A minibinder against an ApaG domain-containing protein

The target is an ApaG domain-containing protein from Commensalibacter.

Target sequence: MDYQIPPLLFSSITKKDKEQYRDLYEDFFVFKTMSHNVHIAIYPSWLEEYSYPRRNIYSWTYHVCIENHNKTPIYILNKTWNIIKENNQVTTIDTKLVIDDVAKVNPNEVCEYTSCITLNTSSNIVKGHFRITDDTGQILNIDIPSFTLDNPYDFYSVN

Starting binder sequence: MSKELEKLFKKLEKMLKKRKIPDDVLNKAYEIKEKYKDEIEKLGFSEEAFSEKFKLIFQMRDEIINLVKESEK

In silico complex, binder last:
Amino acid sequence: MDYQIPPLLFSSITKKDKEQYRDLYEDFFVFKTMSHNVHIAIYPSWLEEYSYPRRNIYSWTYHVCIENHNKTPIYILNKTWNIIKENNQVTTIDTKLVIDDVAKVNPNEVCEYTSCITLNTSSNIVKGHFRITDDTGQILNIDIPSFTLDNPYDFYSVN
Amino acid sequence: MSKELEKLFKKLEKMLKKRKIPDDVLNKAYEIKEKYKDEIEKLGFSEEAFSEKFKLIFQMRDEIINLVKESEK
Repeated sequence: MDYQIPPLLFSSITKKDKEQYRDLYEDFFVFKTMSHNVHIAIYPSWLEEYSYPRRNIYSWTYHVCIENHNKTPIYILNKTWNIIKENNQVTTIDTKLVIDDVAKVNPNEVCEYTSCITLNTSSNIVKGHFRITDDTGQILNIDIPSFTLDNPYDFYSVN
Repeated sequence: MSKELEKLFKKLEKMLKKRKIPDDVLNKAYEIKEKYKDEIEKLGFSEEAFSEKFKLIFQMRDEIINLVKESEK
């Protein structure tokens, strides 16, 4: 069963400061990609206190950073992510980022959010995209970096 | 959630030591961590509290980065 917490959008640091202090700000992001002048970075993390491997309940957070390098605003309409489970089952998440609203990201603005996912498999691959539009009305798919959701303590599991 | 805050802070601490931040600035970073830990512990376990806890964790990161920035002026 997949579970996702609604994201919170914010921009907390200037682009200049982000570059000067990049080792403090961005070294946490393992999975990164750039397409259509949109930078996407993802930091997944195992949630031990919300995971119960004996009951096949595995939970992670993922923190997402979206940076608009275009000269005009972009508007994030939704995300469509496929979770490829270790048993080869595929689950699709197709959701809006903000309830009842469209996430606007102005030029050179950084949008960050965190969400949680709970799966019944301990090793998973996530692929997908954000669907965006701009002021011209074109619609683009911005691919996320493929990333993994793994249980770091698999060898400690007791059946 | 305190474990997630501690994970993030441990990574920050490693990078602060690599930058050879003065001990008095590093001590202030520990104070900031404890402040955010206390704030997170006041929140319950609802879904709304979960999102707020993560907002606080990344606000801690940003406050520590600003501390370093101010110390280098």

All structures and outcomes here come from computer predictions, not from experiments.

The first trial combines p.Phe58Glu and p.Ile65Gln, and predicted binding is greatly reduced. Both sit in the binder's third helix, where Phe58 rests against target His63 and Ile65 against target Tyr21, Leu24 and Tyr25. The variant cannot be placed reliably, perhaps because polar side chains suit these largely nonpolar contacts poorly. The starting design remains the baseline.

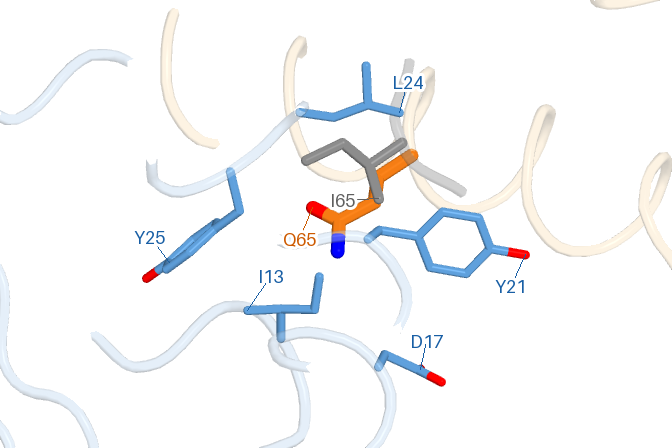
The p.Ile65Gln variant laid onto the earlier pose, with the old side chain gray, the new one orange and target residues, including Tyr21, Leu24 and Tyr25, blue. Dashes in these pictures mark polar contacts in a single prediction; the text follows the consensus of the predictions, so the two can differ.

Trial 2 makes p.Leu8Glu and p.Lys11Leu in the first helix, which reduces predicted binding. Both original side chains lie against target Phe28, and the variant's position is uncertain. A carboxylate in place of Leu8 is probably a poor partner for that ring, although either edit could be responsible. Neither is kept.

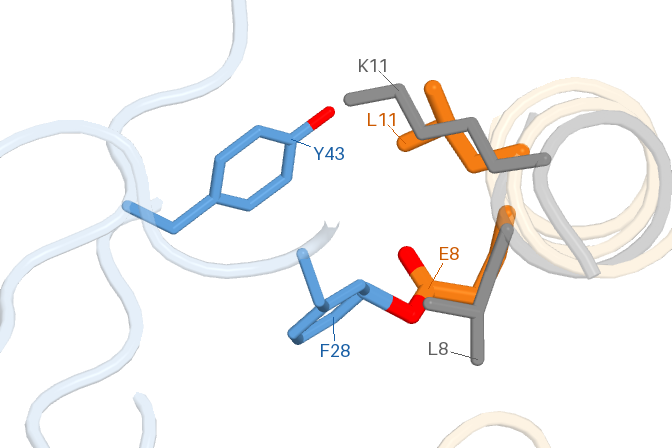
Edits p.Leu8Glu and p.Lys11Leu with target Phe28 and Tyr43.

With p.Lys3Glu, p.Leu12Met and p.Ile65Met in trial 3, predicted binding is reduced. Binder Lys3 forms a salt bridge with target Glu48, so reversing its charge may bring repulsion. The methionines replace branched side chains with more flexible ones, at binder Leu12 beside target Leu24 and Phe28, and at Ile65 beside target Tyr21, Leu24 and Tyr25. No dependable pose emerges, and the baseline stands.

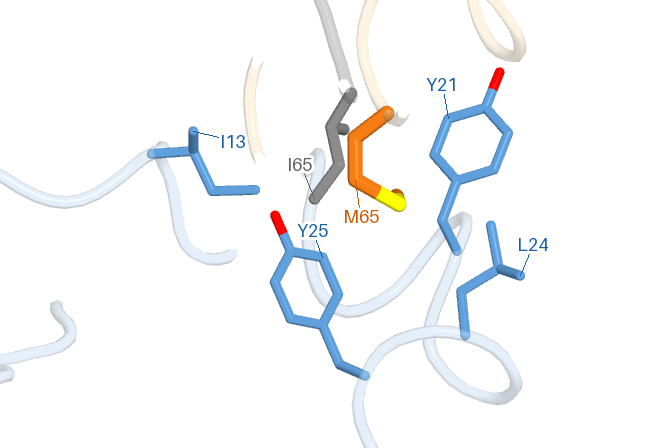
Edit p.Ile65Met with target Tyr21, Leu24 and Tyr25.

Trial 4 introduces p.Ser51Ala and p.Asp62Trp in the third helix, and predicted binding is greatly improved. Binder Asp62 only grazes target Ser12 and Tyr25, whereas tryptophan spreads across target Ser11, Ile13, Tyr25, Val110 and Glu112 and hydrogen bonds to Glu112. Binder Ala51 gives up the serine's hydrogen bond to the backbone of target Pro6 and its contact with target Leu8. Elsewhere, binder Leu8 reaches target Tyr43, and binder Lys11 bonds to the backbone of target Asp27 and Phe28. The large indole ring filling an underused surface is the likeliest explanation, though the edits are not tested separately. Both enter the baseline.

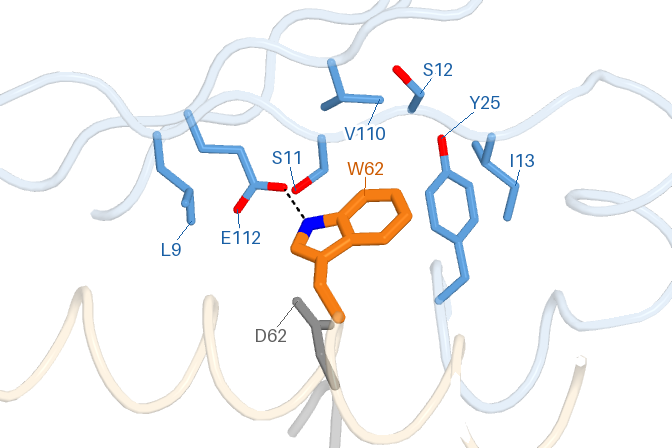
Edit p.Asp62Trp with target Ser11, Ile13, Tyr25, Val110 and Glu112.

Trial 5 tries p.Lys55Arg, p.Arg61Lys and p.Lys69Gln, greatly reducing predicted binding. At binder position 55, a hydrogen bond to the backbone of target Pro7 and contact with target Leu9 disappear. Binder Lys61 loses the arginine's contact with target Phe28, its bond to the Tyr25 backbone and its salt bridge with Glu112. Binder Gln69 trades a salt bridge with target Asp17 for a hydrogen bond to Tyr25. Even charge-preserving swaps can evidently change the fit, but no single loss can be blamed. The edits are dropped.

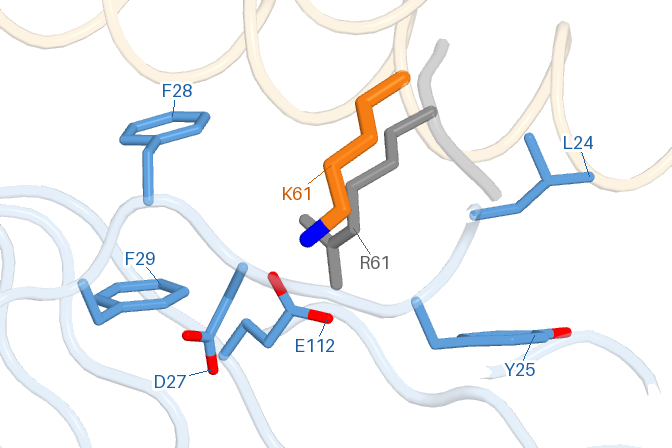
Edit p.Arg61Lys with target Tyr25, Asp27, Phe28, Phe29 and Glu112.

In trial 6, p.Phe45Leu, p.Ser46Lys and p.Glu52Met reduce predicted binding. Binder Phe45, in the loop before the third helix, makes a backbone hydrogen bond to target Tyr50, while binder Ser46 and Glu52 only brush target Tyr50 and Pro6, respectively. None of the replacements holds a lasting contact. Since the lost Tyr50 bond involves backbone, the cause may be a change in loop shape. The baseline stays.

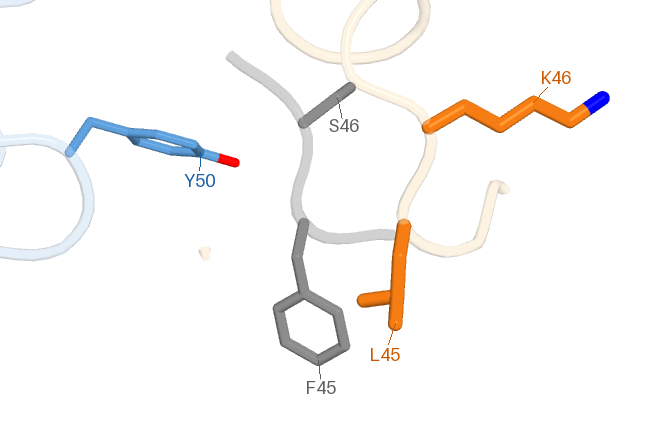
Edits p.Phe45Leu and p.Ser46Lys with target Tyr50.

Trial 7 brings together p.Glu4Gly, p.Glu52Asp and p.Phe58Ala. Predicted binding is greatly reduced, and the variant has no reliable placement. The two binder glutamates are marginal to this interface, but Phe58 now nestles among target Phe29, Tyr43 and His63. Alanine would leave a gap among those rings, and glycine may also loosen the first helix. Nothing is carried forward.

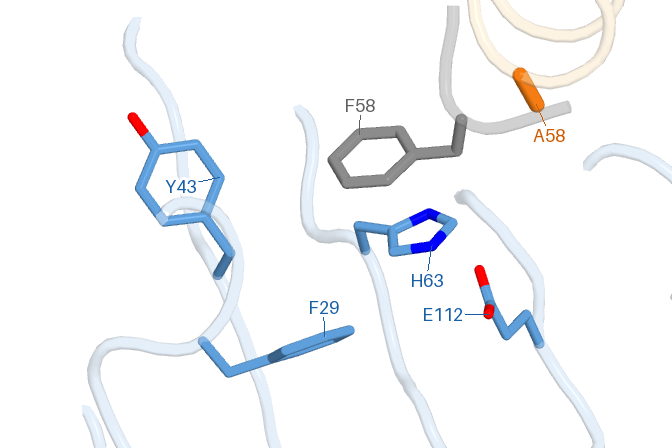
Edit p.Phe58Ala with target Phe29, Tyr43 and His63.

For p.Leu8Arg and p.Trp62Ser in trial 8, predicted binding is greatly reduced. Arginine puts a charge where binder Leu8 meets target Phe28 and Tyr43, and serine is too small to cover the tryptophan's patch around target Ile13, Tyr25 and Val110. Either could explain why the binder's position becomes uncertain, and both are discarded.

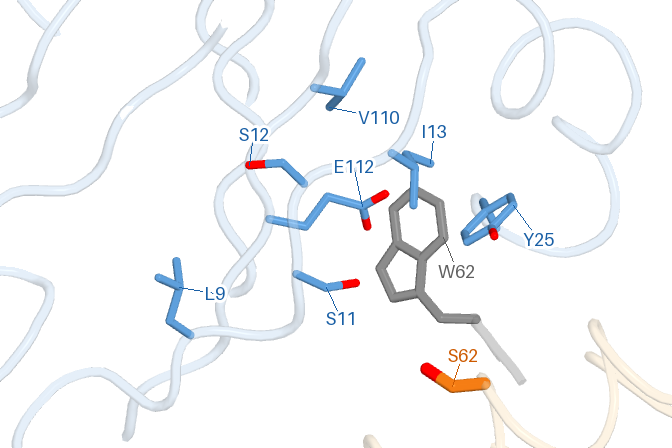
Edit p.Trp62Ser with target Ile13, Tyr25, Val110 and Glu112.

Trial 9 pairs p.Glu48Asn with p.Trp62Ser, and predicted binding is again greatly reduced, with no trustworthy pose. Binder Glu48 has only a glancing contact with target Gln4, so suspicion falls mainly on the missing tryptophan, the change shared with trial 8. The baseline holds.

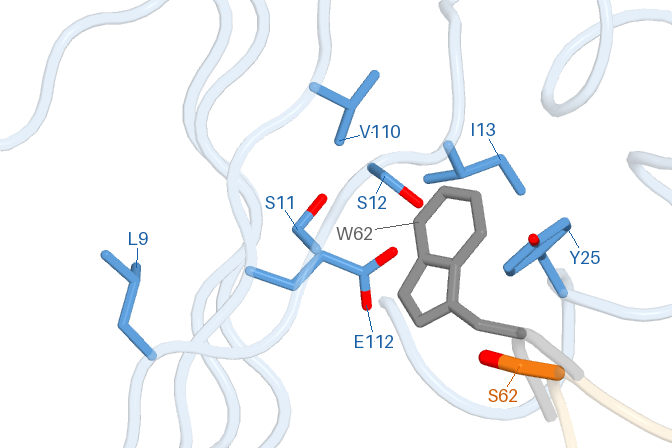
Edit p.Trp62Ser beside target Ser11, Ile13, Tyr25 and Glu112.

The edits in trial 10, p.Phe58Trp and p.Lys69Leu, greatly reduce predicted binding. Tryptophan may be too bulky for the space binder Phe58 occupies between target Phe29, Tyr43 and His63. Binder Lys69 lies against target Tyr21 and pairs with Asp17, a salt bridge leucine cannot make. Without a dependable pose the effects cannot be separated, and neither edit is kept.

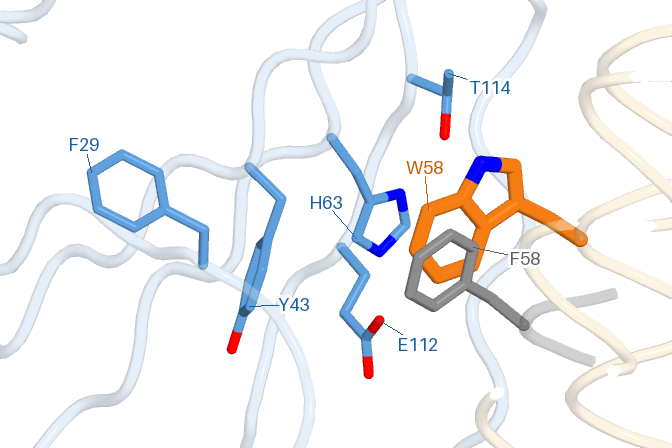
Edit p.Phe58Trp with target Phe29, Tyr43 and His63.

Trial 11 tests p.Phe58Arg and p.Glu72Gly, leaving predicted binding greatly reduced. A flexible, charged side chain replaces binder Phe58 in its aromatic surroundings, and glycine removes the side chain with which binder Glu72 touches and hydrogen bonds to target Tyr21. Both changes plausibly contribute to the uncertain placement. The baseline is retained.

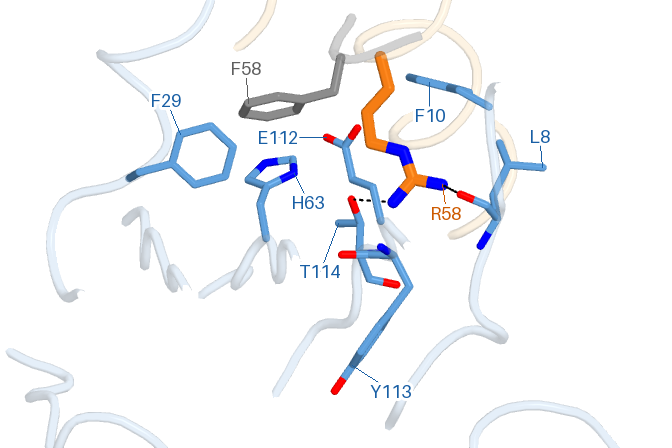
Edit p.Phe58Arg with target Phe29, His63 and Glu112.

With p.Arg61Ile and p.Trp62Phe in trial 12, predicted binding is greatly reduced. Both original binder residues engage target Glu112, Arg61 through a salt bridge and Trp62 through a hydrogen bond. Neither replacement can do so, and phenylalanine offers less surface than tryptophan. The variant cannot be positioned reliably and is set aside.

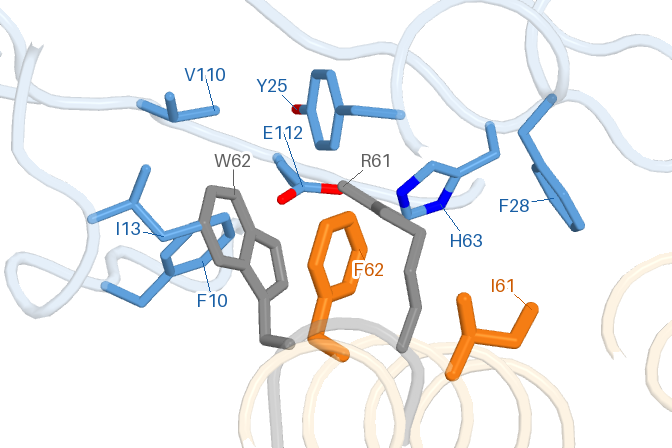
Edits p.Trp62Phe and p.Arg61Ile with target Ile13, Tyr25, Phe28 and Glu112.

Trial 13 makes p.Leu16Phe and p.Trp62Tyr, and predicted binding is greatly reduced, again without a reliable pose. Binder Leu16 only skims target Leu24, though a larger ring there could disturb the binder's own core. Tyrosine at position 62 can donate a hydrogen bond but lacks the indole's shape, so together with trial 12 this suggests that aromatic character alone is not enough. Both edits are dropped.

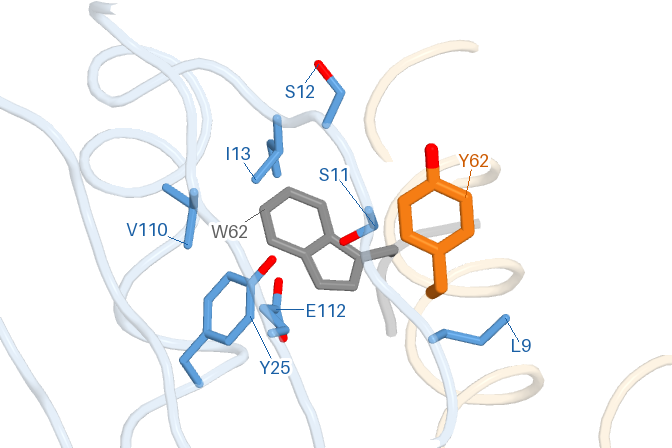
Edit p.Trp62Tyr with target Ile13, Tyr25, Val110 and Glu112.

In trial 14, p.Glu47Asp and p.Phe54Tyr leave predicted binding essentially unchanged. The shorter binder Asp47 loses contact with target Tyr50 and a hydrogen bond to Thr118. Binder Tyr54 keeps target Thr114 and gains Thr61, but leaves Tyr43, Ser45 and His63. New contacts from binder Ala51 and Lys55 to target Pro7 may offset the losses. The baseline stays as it is.

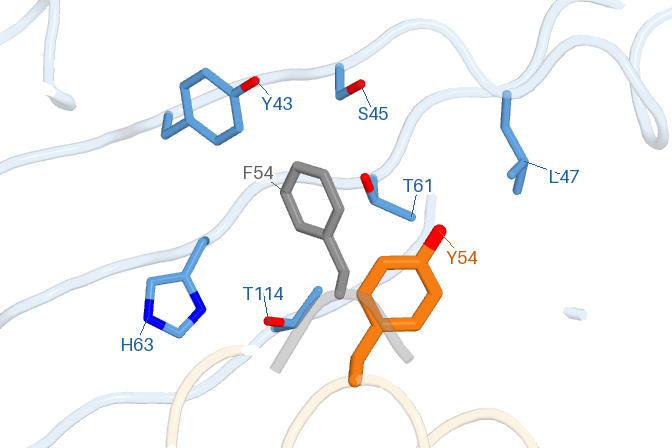
Edit p.Phe54Tyr with target Tyr43, Ser45, Thr61, His63 and Thr114.

Trial 15 shortens two side chains through p.Lys55Ser and p.Lys69Ala, and predicted binding is improved. Binder Ser55 gives up the lysine's contacts with target Pro7 and Leu9, while binder Ala69 keeps target Tyr21 but loses the Asp17 salt bridge. Elsewhere, binder Met1 and Glu4 gain hydrogen bonds to target Glu49 and Tyr43, although binder Lys11 and Phe45 lose theirs. The contacts do not clearly explain the gain, but they suggest both replaced lysines are dispensable. Both edits join the baseline.

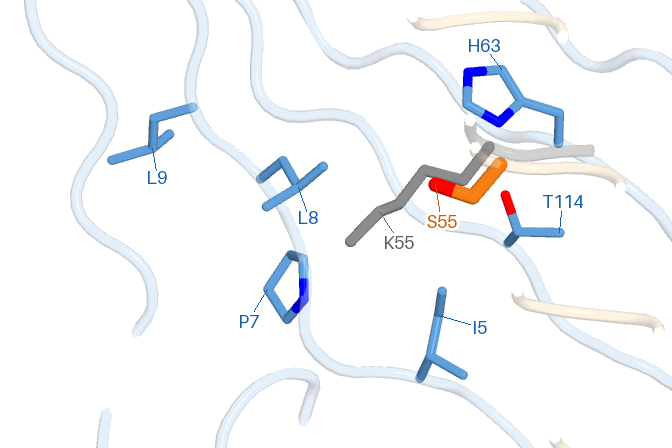
Edit p.Lys55Ser with target Ile5, Pro7, Leu8, Leu9 and Thr114.

Trial 16 combines p.Phe50Glu, p.Phe54Leu and p.Arg61Ile, improving predicted binding as the binder shifts on the target. Binder Glu50 stays against target Leu47 and Tyr50 but leaves Glu49. Binder Leu54 preserves most of the phenylalanine's contacts, with target Tyr43, Thr61, Tyr62, His63 and Thr114. Binder Ile61 gives up the salt bridge with target Glu112 and lies against Tyr25 and Phe28, rings that plausibly suit a hydrophobic side chain. Its acceptance here points to p.Trp62Phe as the likelier problem in trial 12, although the backgrounds differ. All three edits are carried forward, with the credit shared.

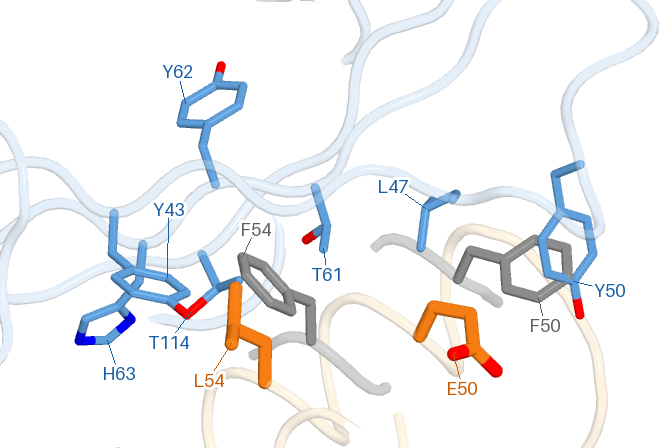
Edits p.Phe54Leu and p.Phe50Glu with target Tyr43, Leu47, Tyr50, Thr61 and His63.

With p.Met1Tyr, p.Phe45His and p.Phe58Tyr in trial 17, predicted binding is greatly reduced. Binder Tyr1 reaches target Leu47, Glu49 and Tyr50 more fully than methionine, while binder His45 loses a faint contact with target Tyr50. The pose shifts, and binder Tyr58 keeps target His63 and gains Thr114 but leaves Tyr25, Phe29 and Tyr43. Its added hydroxyl may fit that cluster poorly. The edits are not kept.

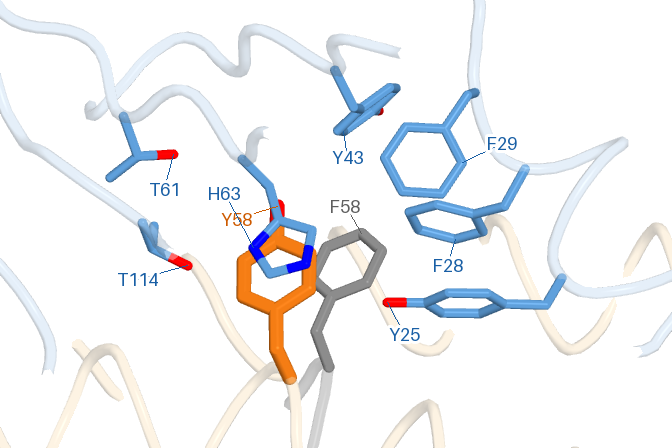
Edit p.Phe58Tyr with target Tyr25, Phe29, Tyr43, His63 and Thr114.

The best design overall is the baseline from trial 16, carrying p.Phe50Glu, p.Ser51Ala, p.Phe54Leu, p.Lys55Ser, p.Arg61Ile, p.Asp62Trp and p.Lys69Ala. Its interface is modelled with confidence, and its predicted binding is greatly improved over the start.

Final binder sequence: MSKELEKLFKKLEKMLKKRKIPDDVLNKAYEIKEKYKDEIEKLGFSEEAEAEKLSLIFQMIWEIINLVAESEK

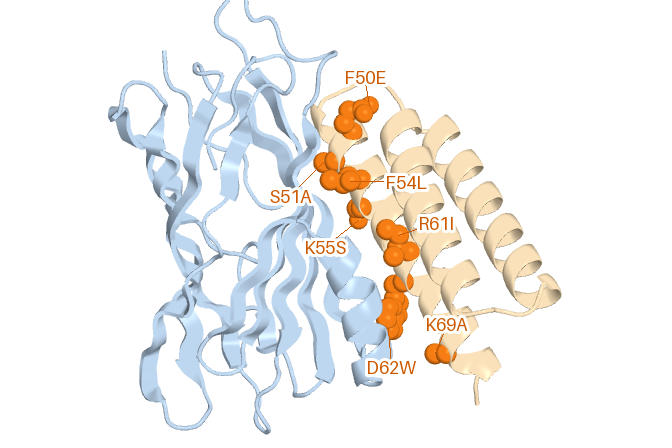
The final complex, with the target pale blue, the binder pale orange and side chains that differ from the start as orange spheres.

The predictions favor a hydrophobic third helix against this target's aromatic surface. Binder position 58 does best as phenylalanine, among target Tyr25, Phe29, Tyr43 and His63. Position 62 does best as tryptophan, which in the final pose meets target Lys16, Tyr21 and Tyr25. Aliphatic binder residues surround them: Leu54 by target Tyr43 and Thr114, Ile61 by Tyr25 and Phe28, and Ile65 by Tyr21, Leu24 and Tyr25. From the first helix, binder Leu8 covers target Tyr43, while Leu12 and Met15 cover Phe28.

At the edges, the modelled interface uses hydrogen bonds from binder Glu4, Lys11, Ser46, Glu47 and Glu72, and it accommodates small side chains at binder positions 51, 55 and 69. The salt bridges to target Asp17 and Glu112 appear optional. The predictions argue against charge at binder position 8, a polar side chain at 65 and replacing Phe58 or Trp62, even with another aromatic residue, though each of these lessons comes from edits made in combination.